Nanobody variants against an LprI family protein

The target was a lysozyme inhibitor LprI family protein from Colwellia: MINKRTISSVLIFTYQLLSAPVYAHDPLDACLEVEQTAKSQSLCLDNLKEVVERELQTWINTHILNLEEKITATWRPAALKLFRRSESDFVAFREHECRWQYFATPPEKSATLTYKRCYILITQNRIDQLSKTL

The starting nanobody, numbered sequentially along its chain, was: QVQLQESGGGLVQAGGSLRLSCAASGTTFRILVMGWYRQAPGKEREFVAAINRRGRTNYADSVKGRFTISRDNAKNTVYLQMNSLKPEDTAVYYCAVIVLDLTTGDILEYWGQGTQVTVSS

Predicted complex (target, then binder):
Amino acid sequence: MINKRTISSVLIFTYQLLSAPVYAHDPLDACLEVEQTAKSQSLCLDNLKEVVERELQTWINTHILNLEEKITATWRPAALKLFRRSESDFVAFREHECRWQYFATPPEKSATLTYKRCYILITQNRIDQLSKTL
Amino acid sequence: QVQLQESGGGLVQAGGSLRLSCAASGTTFRILVMGWYRQAPGKEREFVAAINRRGRTNYADSVKGRFTISRDNAKNTVYLQMNSLKPEDTAVYYCAVIVLDLTTGDILEYWGQGTQVTVSS
């Protein structure tokens, strides 16, 4: 029995083609592209807003616990103090940033969708930052 | 405000033992870390031991194996069991805490007034 199977090249090519067209879609863009009405888009964004807020709180809590452990070793709370202030400032920044965009939205567009999109995008970017500084 | 009440200091012969206690009281705070510092006459205040709210500990090298820090979270109390005491352990022992103020979100540090430990040779 000395038959080499030459199927490997075809399978690799087939896997690459099937995998390449299927990406994890940005959930924010998906809400705005898939839902057909402003109402259904708004409900989609409400759910996503809840999801990103929970993920944000998970990353914040992970950082806080890590910084608390470091105080035991060093008796220096400065990093935790500044991290807590940074998160408070982030919440205030996000609100003001998304509210000025809300009030600046032209009457032919949805101010509510503008606010929610802003909120989610800024929160996703903060989550990415926190994941890289752990 | 957080107030700290130390107890358990005194005079003991070398090789003896003492147990220090420090109770934290007040409202609207969460204790993050509790610990002990000491200051001998003419010396700078030095770290002795610390324990966080999850039970993780840290010790100065000079006391490892002889001193044990512990806490009772229900009583907001920290203990320092000091065994195999040496004349070099003679100092004023200070309780200290780092807290989260639940009203303001501030991280604050509080110190006790100190308790004298004297180890005779």
């Amino acid at each position: 029995m000395i038959n080499k199977r030459t199927i490997s090249s075809v399978l690799i090519f087939t896997y690459q083609l099937l995998s390449a067209p299927v990406y994890a879609h940005d959930p924010l863009d998906a809400c705005l592209e898939v839902e057909q009405t402003a109402k259904s888009q708004s409900l989609c964004l409400d759910n996503l807003k809840e999801v990103v807020e929970r993920e944000l709180q998970t990353w914040i809590n992970t950082h806080i616990l890590n910084l608390e452990e470091k105080i035991t070793a060093t008796w220096r709370p400065a990093a935790l103090k500044l991290f807590r202030r940074s998160e408070s400032d982030f919440v205030a920044f996000r609100e003001h940033e998304c509210r000025w965009q809300y009030f600046a939205t032209p009457p032919e567009k949805s101010a509510t969708l503008t606010y929610k999109r802003c909120y989610i995008l800024i929160t996703q970017n903060r989550i990415d930052q926190l994941s890289k500084t752990l | 405000q957080v107030q700290l009440q130390e107890s358990g200091g005194g005079l003991v012969q070398a090789g003896g033992s003492l147990r220090l206690s420090c109770a934290a009281s007040g409202t609207t705070f969460r204790i993050l870390v509790m610990g002990w510092y000491r200051q001998a006459p003419g010396k700078e205040r030095e770290f002795v031991a610390a324990i966080n709210r999850r039970g993780r500990t840290n010790y100065a090298d000079s006391v490892k194996g002889r001193f044990t820090i512990s806490r009772d979270n229900a009583k907001n109390t920290v203990y320092l069991q000091m065994n195999s005491l040496k004349p070099e352990d003679t100092a004023v022992y200070y309780c200290a805490v780092i807290v989260l103020d639940l009203t303001t979100g501030d991280i604050l540090e509080y110190w006790g007034q100190g308790t004298q430990v004297t180890v005779s040779s």

Every structure and outcome here was predicted by computation, and none was measured in the laboratory.

1. The first change was Glu109Val, in the nanobody's CDR3, where the glutamate hydrogen-bonded to the target's Trp75. The variant underperformed in silico, so the starting sequence remained the working design. No reliable binding arrangement emerged for it. A valine side chain cannot accept a hydrogen bond, and that loss probably mattered.

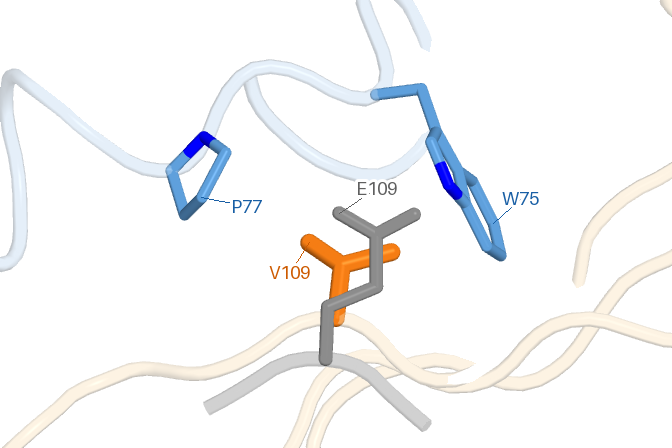
Glu109Val is shown near the target's Trp75 and Pro77, with the old side chain gray, the new one orange and target residues blue. Each close-up shows one of several predicted models, with close polar atoms joined by dashes; the text goes by what most predictions agree on, which may be fewer bonds.

2. Met34Leu + Gly35Val altered two CDR1 residues that only grazed the target's Trp75. The pair was predicted to be very harmful and was dropped. The complex could not be modelled with confidence. Glycine has no side chain, so a branched valine may have crowded the tryptophan, although the leucine could also have contributed.

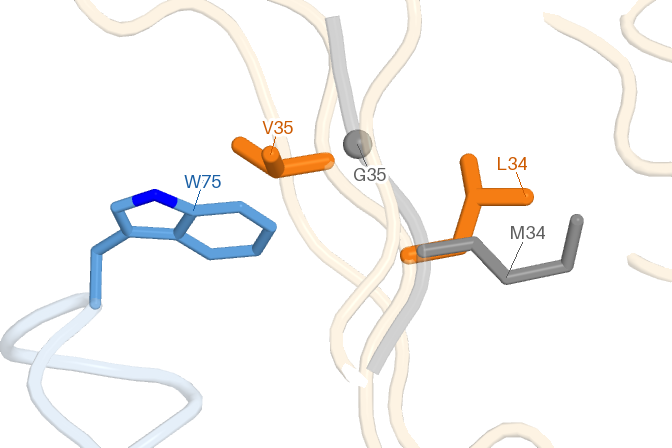
Met34Leu + Gly35Val is shown beside the target's Trp75.

3. Val33Ser replaced a CDR1 residue that lay against the target's Ile71, Thr72 and Trp75. The calculation disfavored it, and valine stayed. The variant had no dependable placement on the target, plausibly because small, polar serine covered this largely nonpolar patch poorly.

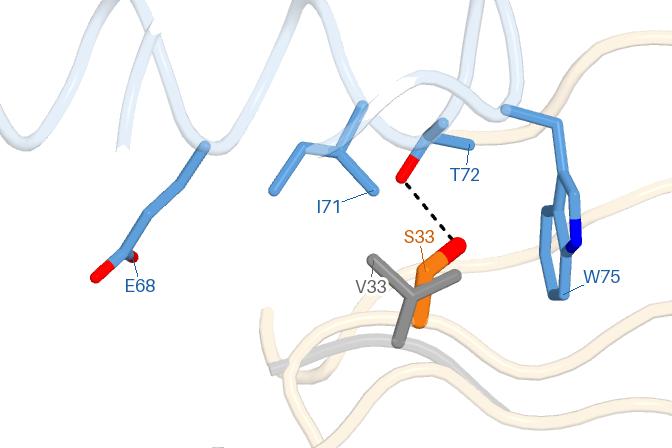
Val33Ser is shown with the target's Glu68, Ile71, Thr72 and Trp75.

4. Val33Ile + Leu100Ile changed that same valine and a CDR3 leucine resting on the target's Arg84. This variant was predicted to weaken binding and was set aside. Ile33 kept all three of valine's partners, while Ile100 hardly reached Arg84. Either the extra bulk at 33 or the looser fit at 100 could have been responsible.

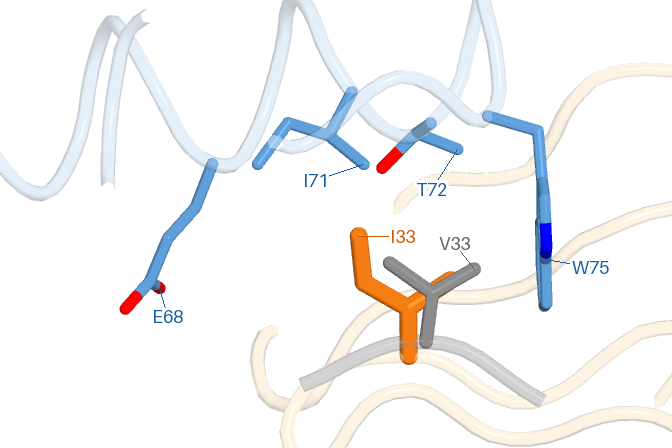
Val33Ile is shown with the target's Glu68, Ile71, Thr72 and Trp75.

5. Met34Trp + Leu100Glu involved the methionine at the fringe of the target's Trp75 and the leucine on its Arg84. Together they were predicted to be harmless but no improvement, so the working design stood. Glu100 formed a salt bridge with Arg84, and Trp34 remained peripheral. The nanobody's Leu32 and Ala50 gained contacts with the target's Glu68 and Thr72, respectively, while its Ile107 left Pro77. An exposed salt bridge often yields little, because both charges must shed water.

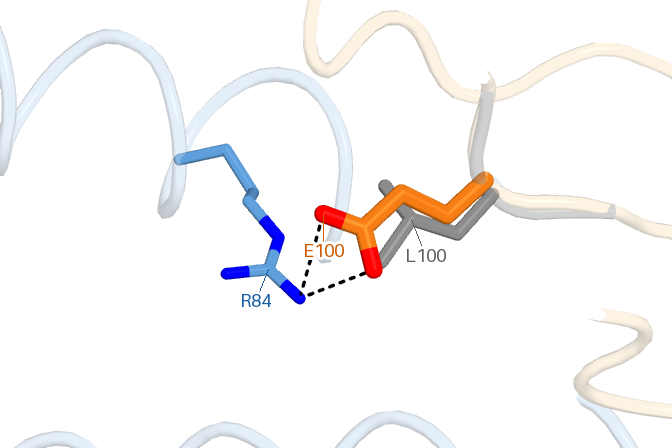
Leu100Glu is shown beside the target's Arg84.

6. Val33Ser + Arg54Lys combined the serine substitution at the target's Ile71, Thr72 and Trp75 with a change to a CDR2 arginine salt-bridged to its Glu69. The variant underperformed badly in silico and was discarded. No credible complex was found. Since the drop exceeded that for Val33Ser alone, lysine probably added a cost: it keeps the charge but lacks arginine's broad hydrogen-bonding group.

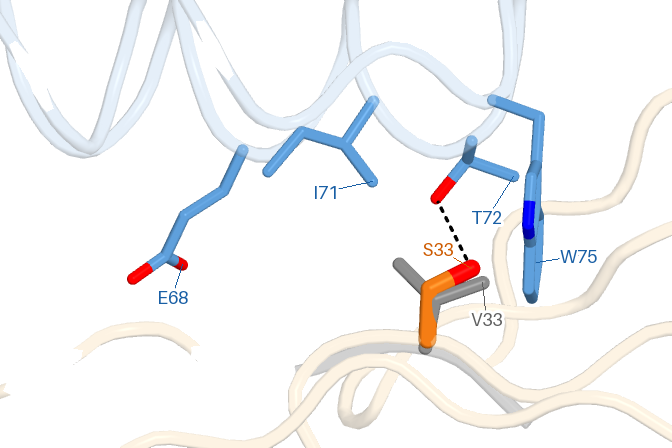
Val33Ser, one of the two changes, is shown with the target's Glu68, Ile71, Thr72 and Trp75.

7. Ile98Phe changed a CDR3 residue nestled against the target's Trp75 and Pro77. It was predicted to strengthen binding, and the variant became the working design. Phe98 retained both partners and also reached the target's Ile71, suggesting that the flat ring filled this hydrophobic patch more completely. That apparently outweighed the nanobody's loss of the Asn52 hydrogen bond to Thr72 and the Ile107 contact with Pro77. Its Ala50 also came to rest on Thr72.

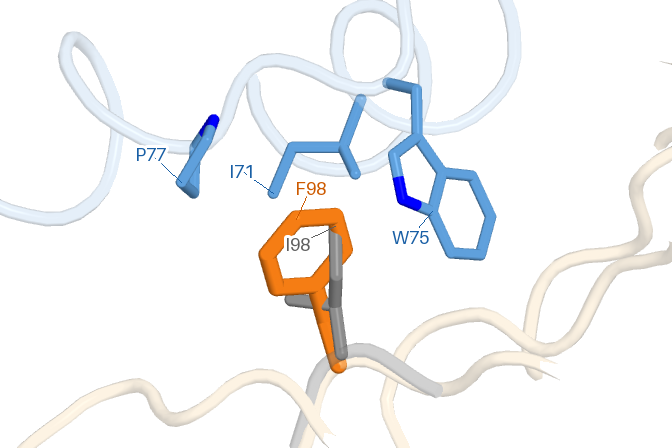
Ile98Phe is shown with the target's Ile71, Trp75 and Pro77.

8. Leu32Ile + Arg53Pro altered two neighbors of the target's Glu68: a CDR1 leucine lying against it and a CDR2 arginine salt-bridged to it. The calculation favored the pair, and both entered the working design. Ile32 stayed against Glu68, whereas Pro53 made no lasting target contact. The nanobody's Arg30 took over the salt bridge, and Asn52 gained hydrogen bonds to the target's Glu69 and Thr72. Its Val33, Ala50 and Arg56 lost packing against Ile71, Thr72 and Glu69, respectively. The loops may have settled into a better polar fit, but neither change could be credited alone.

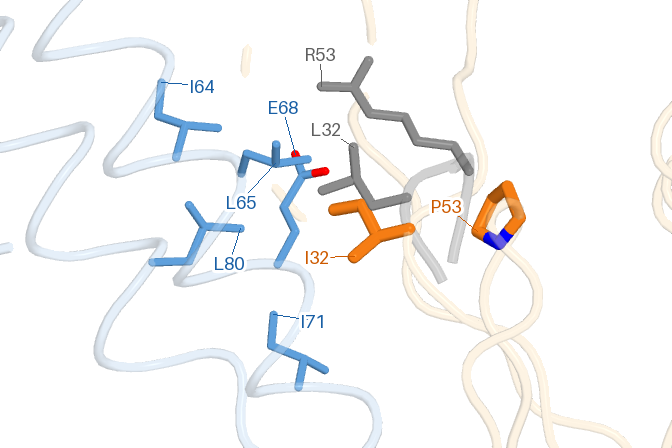
Leu32Ile + Arg53Pro is shown with the target's Ile64, Leu65, Glu68, Ile71 and Leu80.

9. Gly35Trp + Ile51Ser replaced the glycine skirting the target's Trp75 and a CDR2 isoleucine that just brushed its Thr72. Binding was predicted to diminish sharply, and neither was kept. The nanobody's position became uncertain. Tryptophan may have been too large for the space, and serine may have undermined CDR2, since this isoleucine usually faces the nanobody's core.

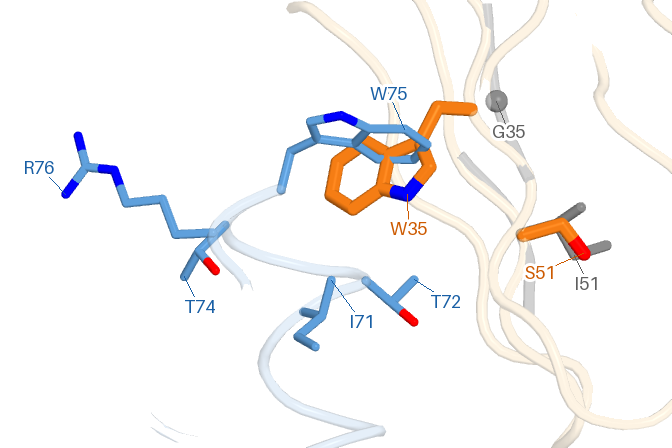
Gly35Trp + Ile51Ser is overlaid on the earlier design's pose, with the target's Ile71, Thr72, Thr74, Trp75 and Arg76.

10. Arg56Gly + Val97Gly removed two side chains, a CDR2 arginine then salt-bridged to the target's Glu69 and a CDR3 valine marginally touching its Trp75. This variant outperformed the working design in silico and replaced it. Gly56 only skimmed Glu69 and Thr72, Gly97 stayed at the edge of Trp75, and the nanobody's Ile107 lost a contact with the target's Arg84. The contacts did not explain the gain, though the glycines may have let the loops relax.

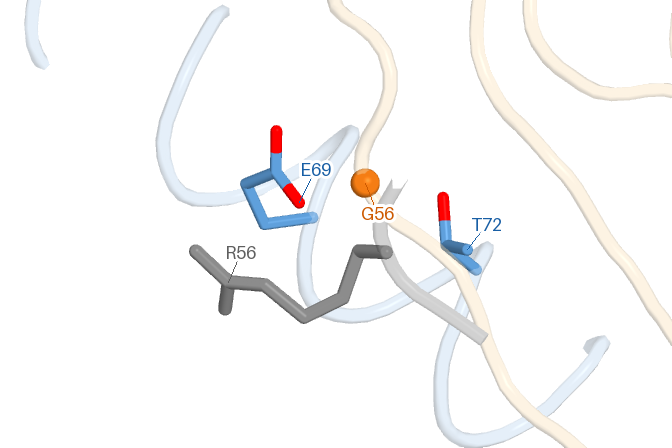
Arg56Gly is shown with the target's Glu69 and Thr72.

11. Asn58Pro changed a CDR2 residue that hydrogen-bonded to the backbone of the target's Thr72 and Ala73 and leaned on Ala73. It was predicted to be harmful, and asparagine was retained. Pro58 simply rested against Thr72, as did the nanobody's Asn52. Proline cannot donate hydrogen bonds, and the added packing apparently did not make up for them.

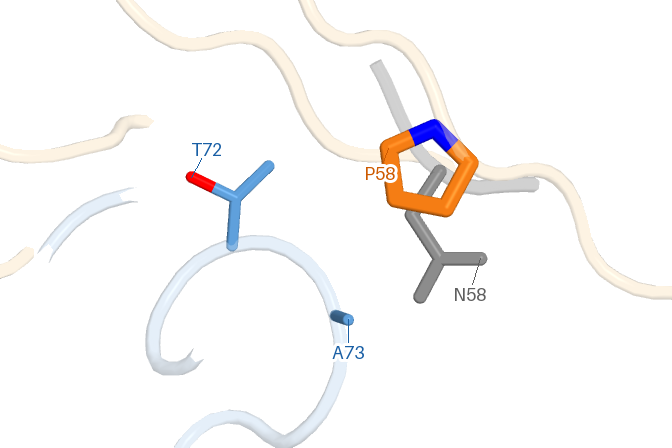
Asn58Pro is shown with the target's Thr72 and Ala73.

12. Ala96Ile + Glu109Met changed two CDR3 partners of the target's Trp75, one pressed against it and the other hydrogen-bonded to it. The calculation strongly disfavored the variant, which went no further. Ile96 still met Trp75, joined by the nanobody's Phe47, but Met109 held no stable contact, and Asn58 lost its bond to the target's Thr72 backbone. The missing glutamate bond was a likely cause, perhaps compounded by crowding at 96.

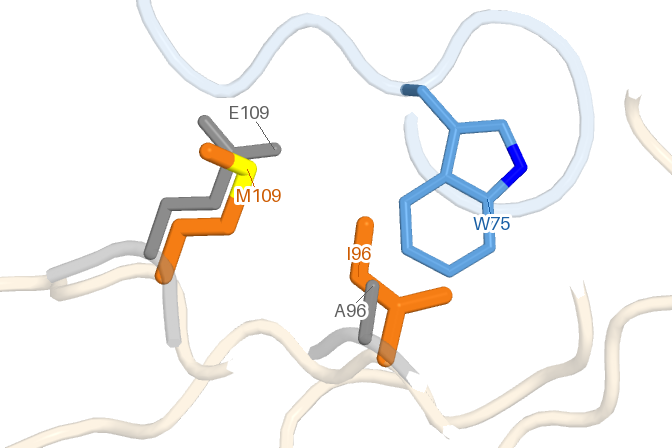
Ala96Ile + Glu109Met is shown around the target's Trp75.

13. Val33Phe + Gly35Ser altered the CDR1 valine, now against the target's Thr72 and Trp75, and the glycine bordering Trp75. The variant was predicted to weaken binding greatly and was abandoned. It yielded no trustworthy complex. Both changes added volume near the tryptophan, where there may have been little room.

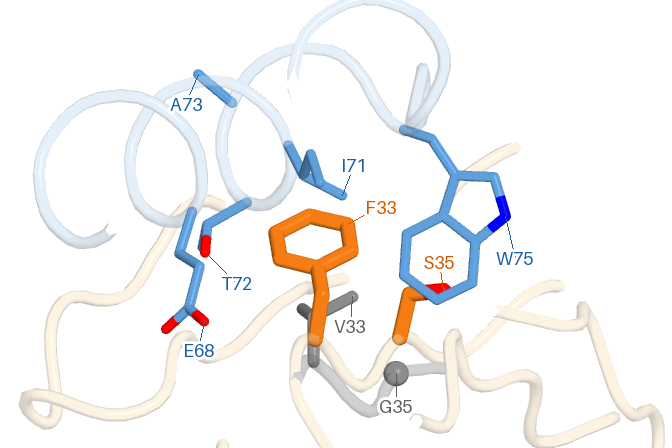
Val33Phe + Gly35Ser is overlaid on the earlier design's pose, with the target's Glu68, Ile71, Thr72, Ala73 and Trp75.

14. Val33Met + Asn58His replaced the valine on the target's Thr72 and Trp75 and the asparagine bonded to its Thr72 and Ala73 backbone. In silico the pair underperformed, leaving the working design unchanged. Met33 kept Trp75 but traded Thr72 for Ile71, and His58 held on to Ala73 only. The nanobody's Phe47 gained contact with Trp75. Both changes loosened the hold on Thr72, which may explain the decline.

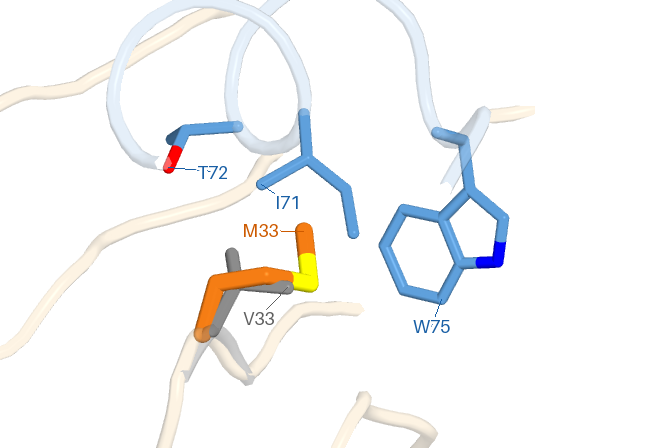
Val33Met is shown with the target's Ile71, Thr72 and Trp75.

15. Gly35Phe + Gly105Thr gave side chains to glycines in CDR1 and CDR3 that lightly touched the target's Trp75 and Arg84, respectively. The pair was predicted to be severely harmful, and both glycines stayed. The bound arrangement was unresolved. Crowding at 35 would fit every earlier substitution there, though threonine might also have strained CDR3.

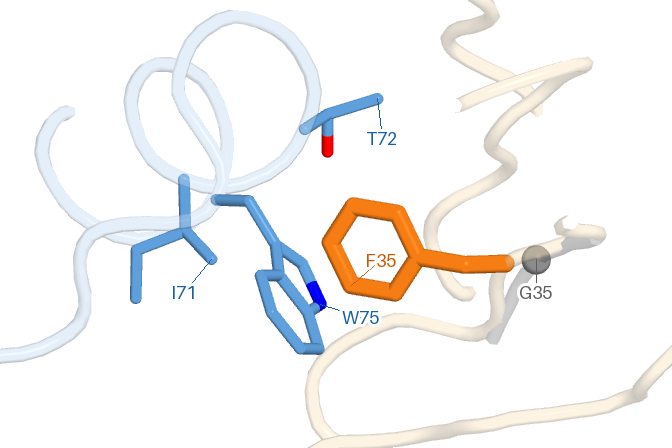
Gly35Phe is shown with the target's Ile71, Thr72 and Trp75.

16. Ile32Leu + Glu109Tyr reverted the CDR1 isoleucine lying against the target's Glu68 and Leu80, and replaced the glutamate bonded to its Trp75. The calculation heavily disfavored this variant, and it was not adopted. No convincing complex formed in the model. Earlier designs had accommodated Leu32, so suspicion fell mainly on tyrosine, a bulky, uncharged substitute for glutamate.

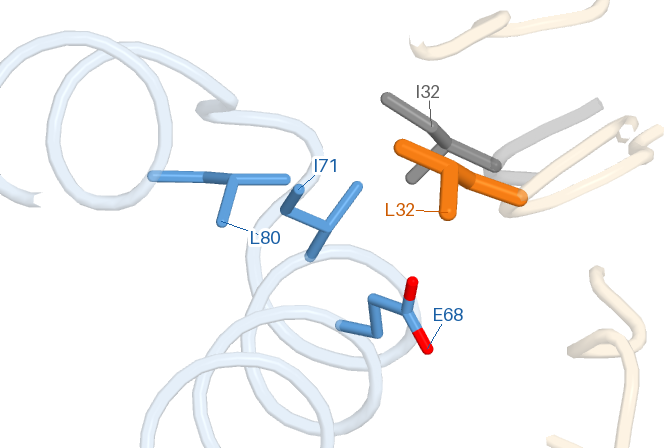
Ile32Leu is shown with the target's Glu68, Ile71 and Leu80.

17. Arg54Leu + Leu100Pro changed the CDR2 arginine, which now lay along the target's Leu65 and Glu68 and salt-bridged Glu68 and Glu69, and the CDR3 leucine on its Arg84. A steep loss of binding was predicted, so the working design was retained. The nanobody could not be placed reliably. Leucine cannot pair with acidic residues, and proline may have distorted CDR3.

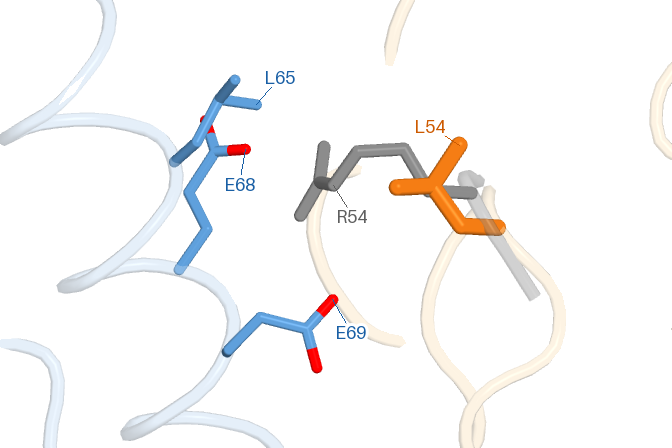
Arg54Leu is shown with the target's Leu65, Glu68 and Glu69.

The best design overall was variant 10, carrying Leu32Ile + Arg53Pro + Arg56Gly + Val97Gly + Ile98Phe. It far outperformed the starting nanobody in silico, although its modelled interface was only moderately certain.

Its sequence was: QVQLQESGGGLVQAGGSLRLSCAASGTTFRIIVMGWYRQAPGKEREFVAAINPRGGTNYADSVKGRFTISRDNAKNTVYLQMNSLKPEDTAVYYCAGFVLDLTTGDILEYWGQGTQVTVSS

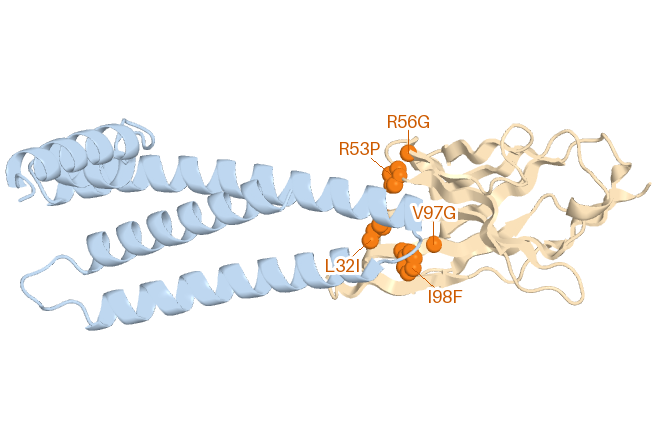
The whole final complex is shown with the target pale blue, the nanobody pale orange and the side chains that differ from the start as orange spheres.

The predictions favored a binder that enclosed the target's Trp75 with compact Val33 and Ala96, supported by Ala50 and the framework's Tyr37, and hydrogen-bonded to it through Glu109. An aromatic ring at binder position 98, spanning the target's Ile71, Trp75 and Pro77, was the only gain traced to a single change.

Along the neighboring helix, the calculations favored Arg54 facing the target's Glu68 and Glu69, with Arg30 also pairing with Glu68 despite lying near the like-charged Arg84. The binder's Asn52 and Asn58 supplied short polar side chains for the target's Glu69, Thr72 and Ala73. Its aliphatic Ile32, Leu100 and Ile107 covered the target's Leu80, Lys81 and Arg84. More salt bridges were not necessarily better, since the arginines at binder positions 53 and 56 were dispensable and the variant with Glu100 brought no gain.

The predictions argued against replacing the binder's Val33, Asn58 or Glu109. They also disfavored every variant that altered Arg54 or put a side chain on Gly35, although those changes were only ever tried alongside others.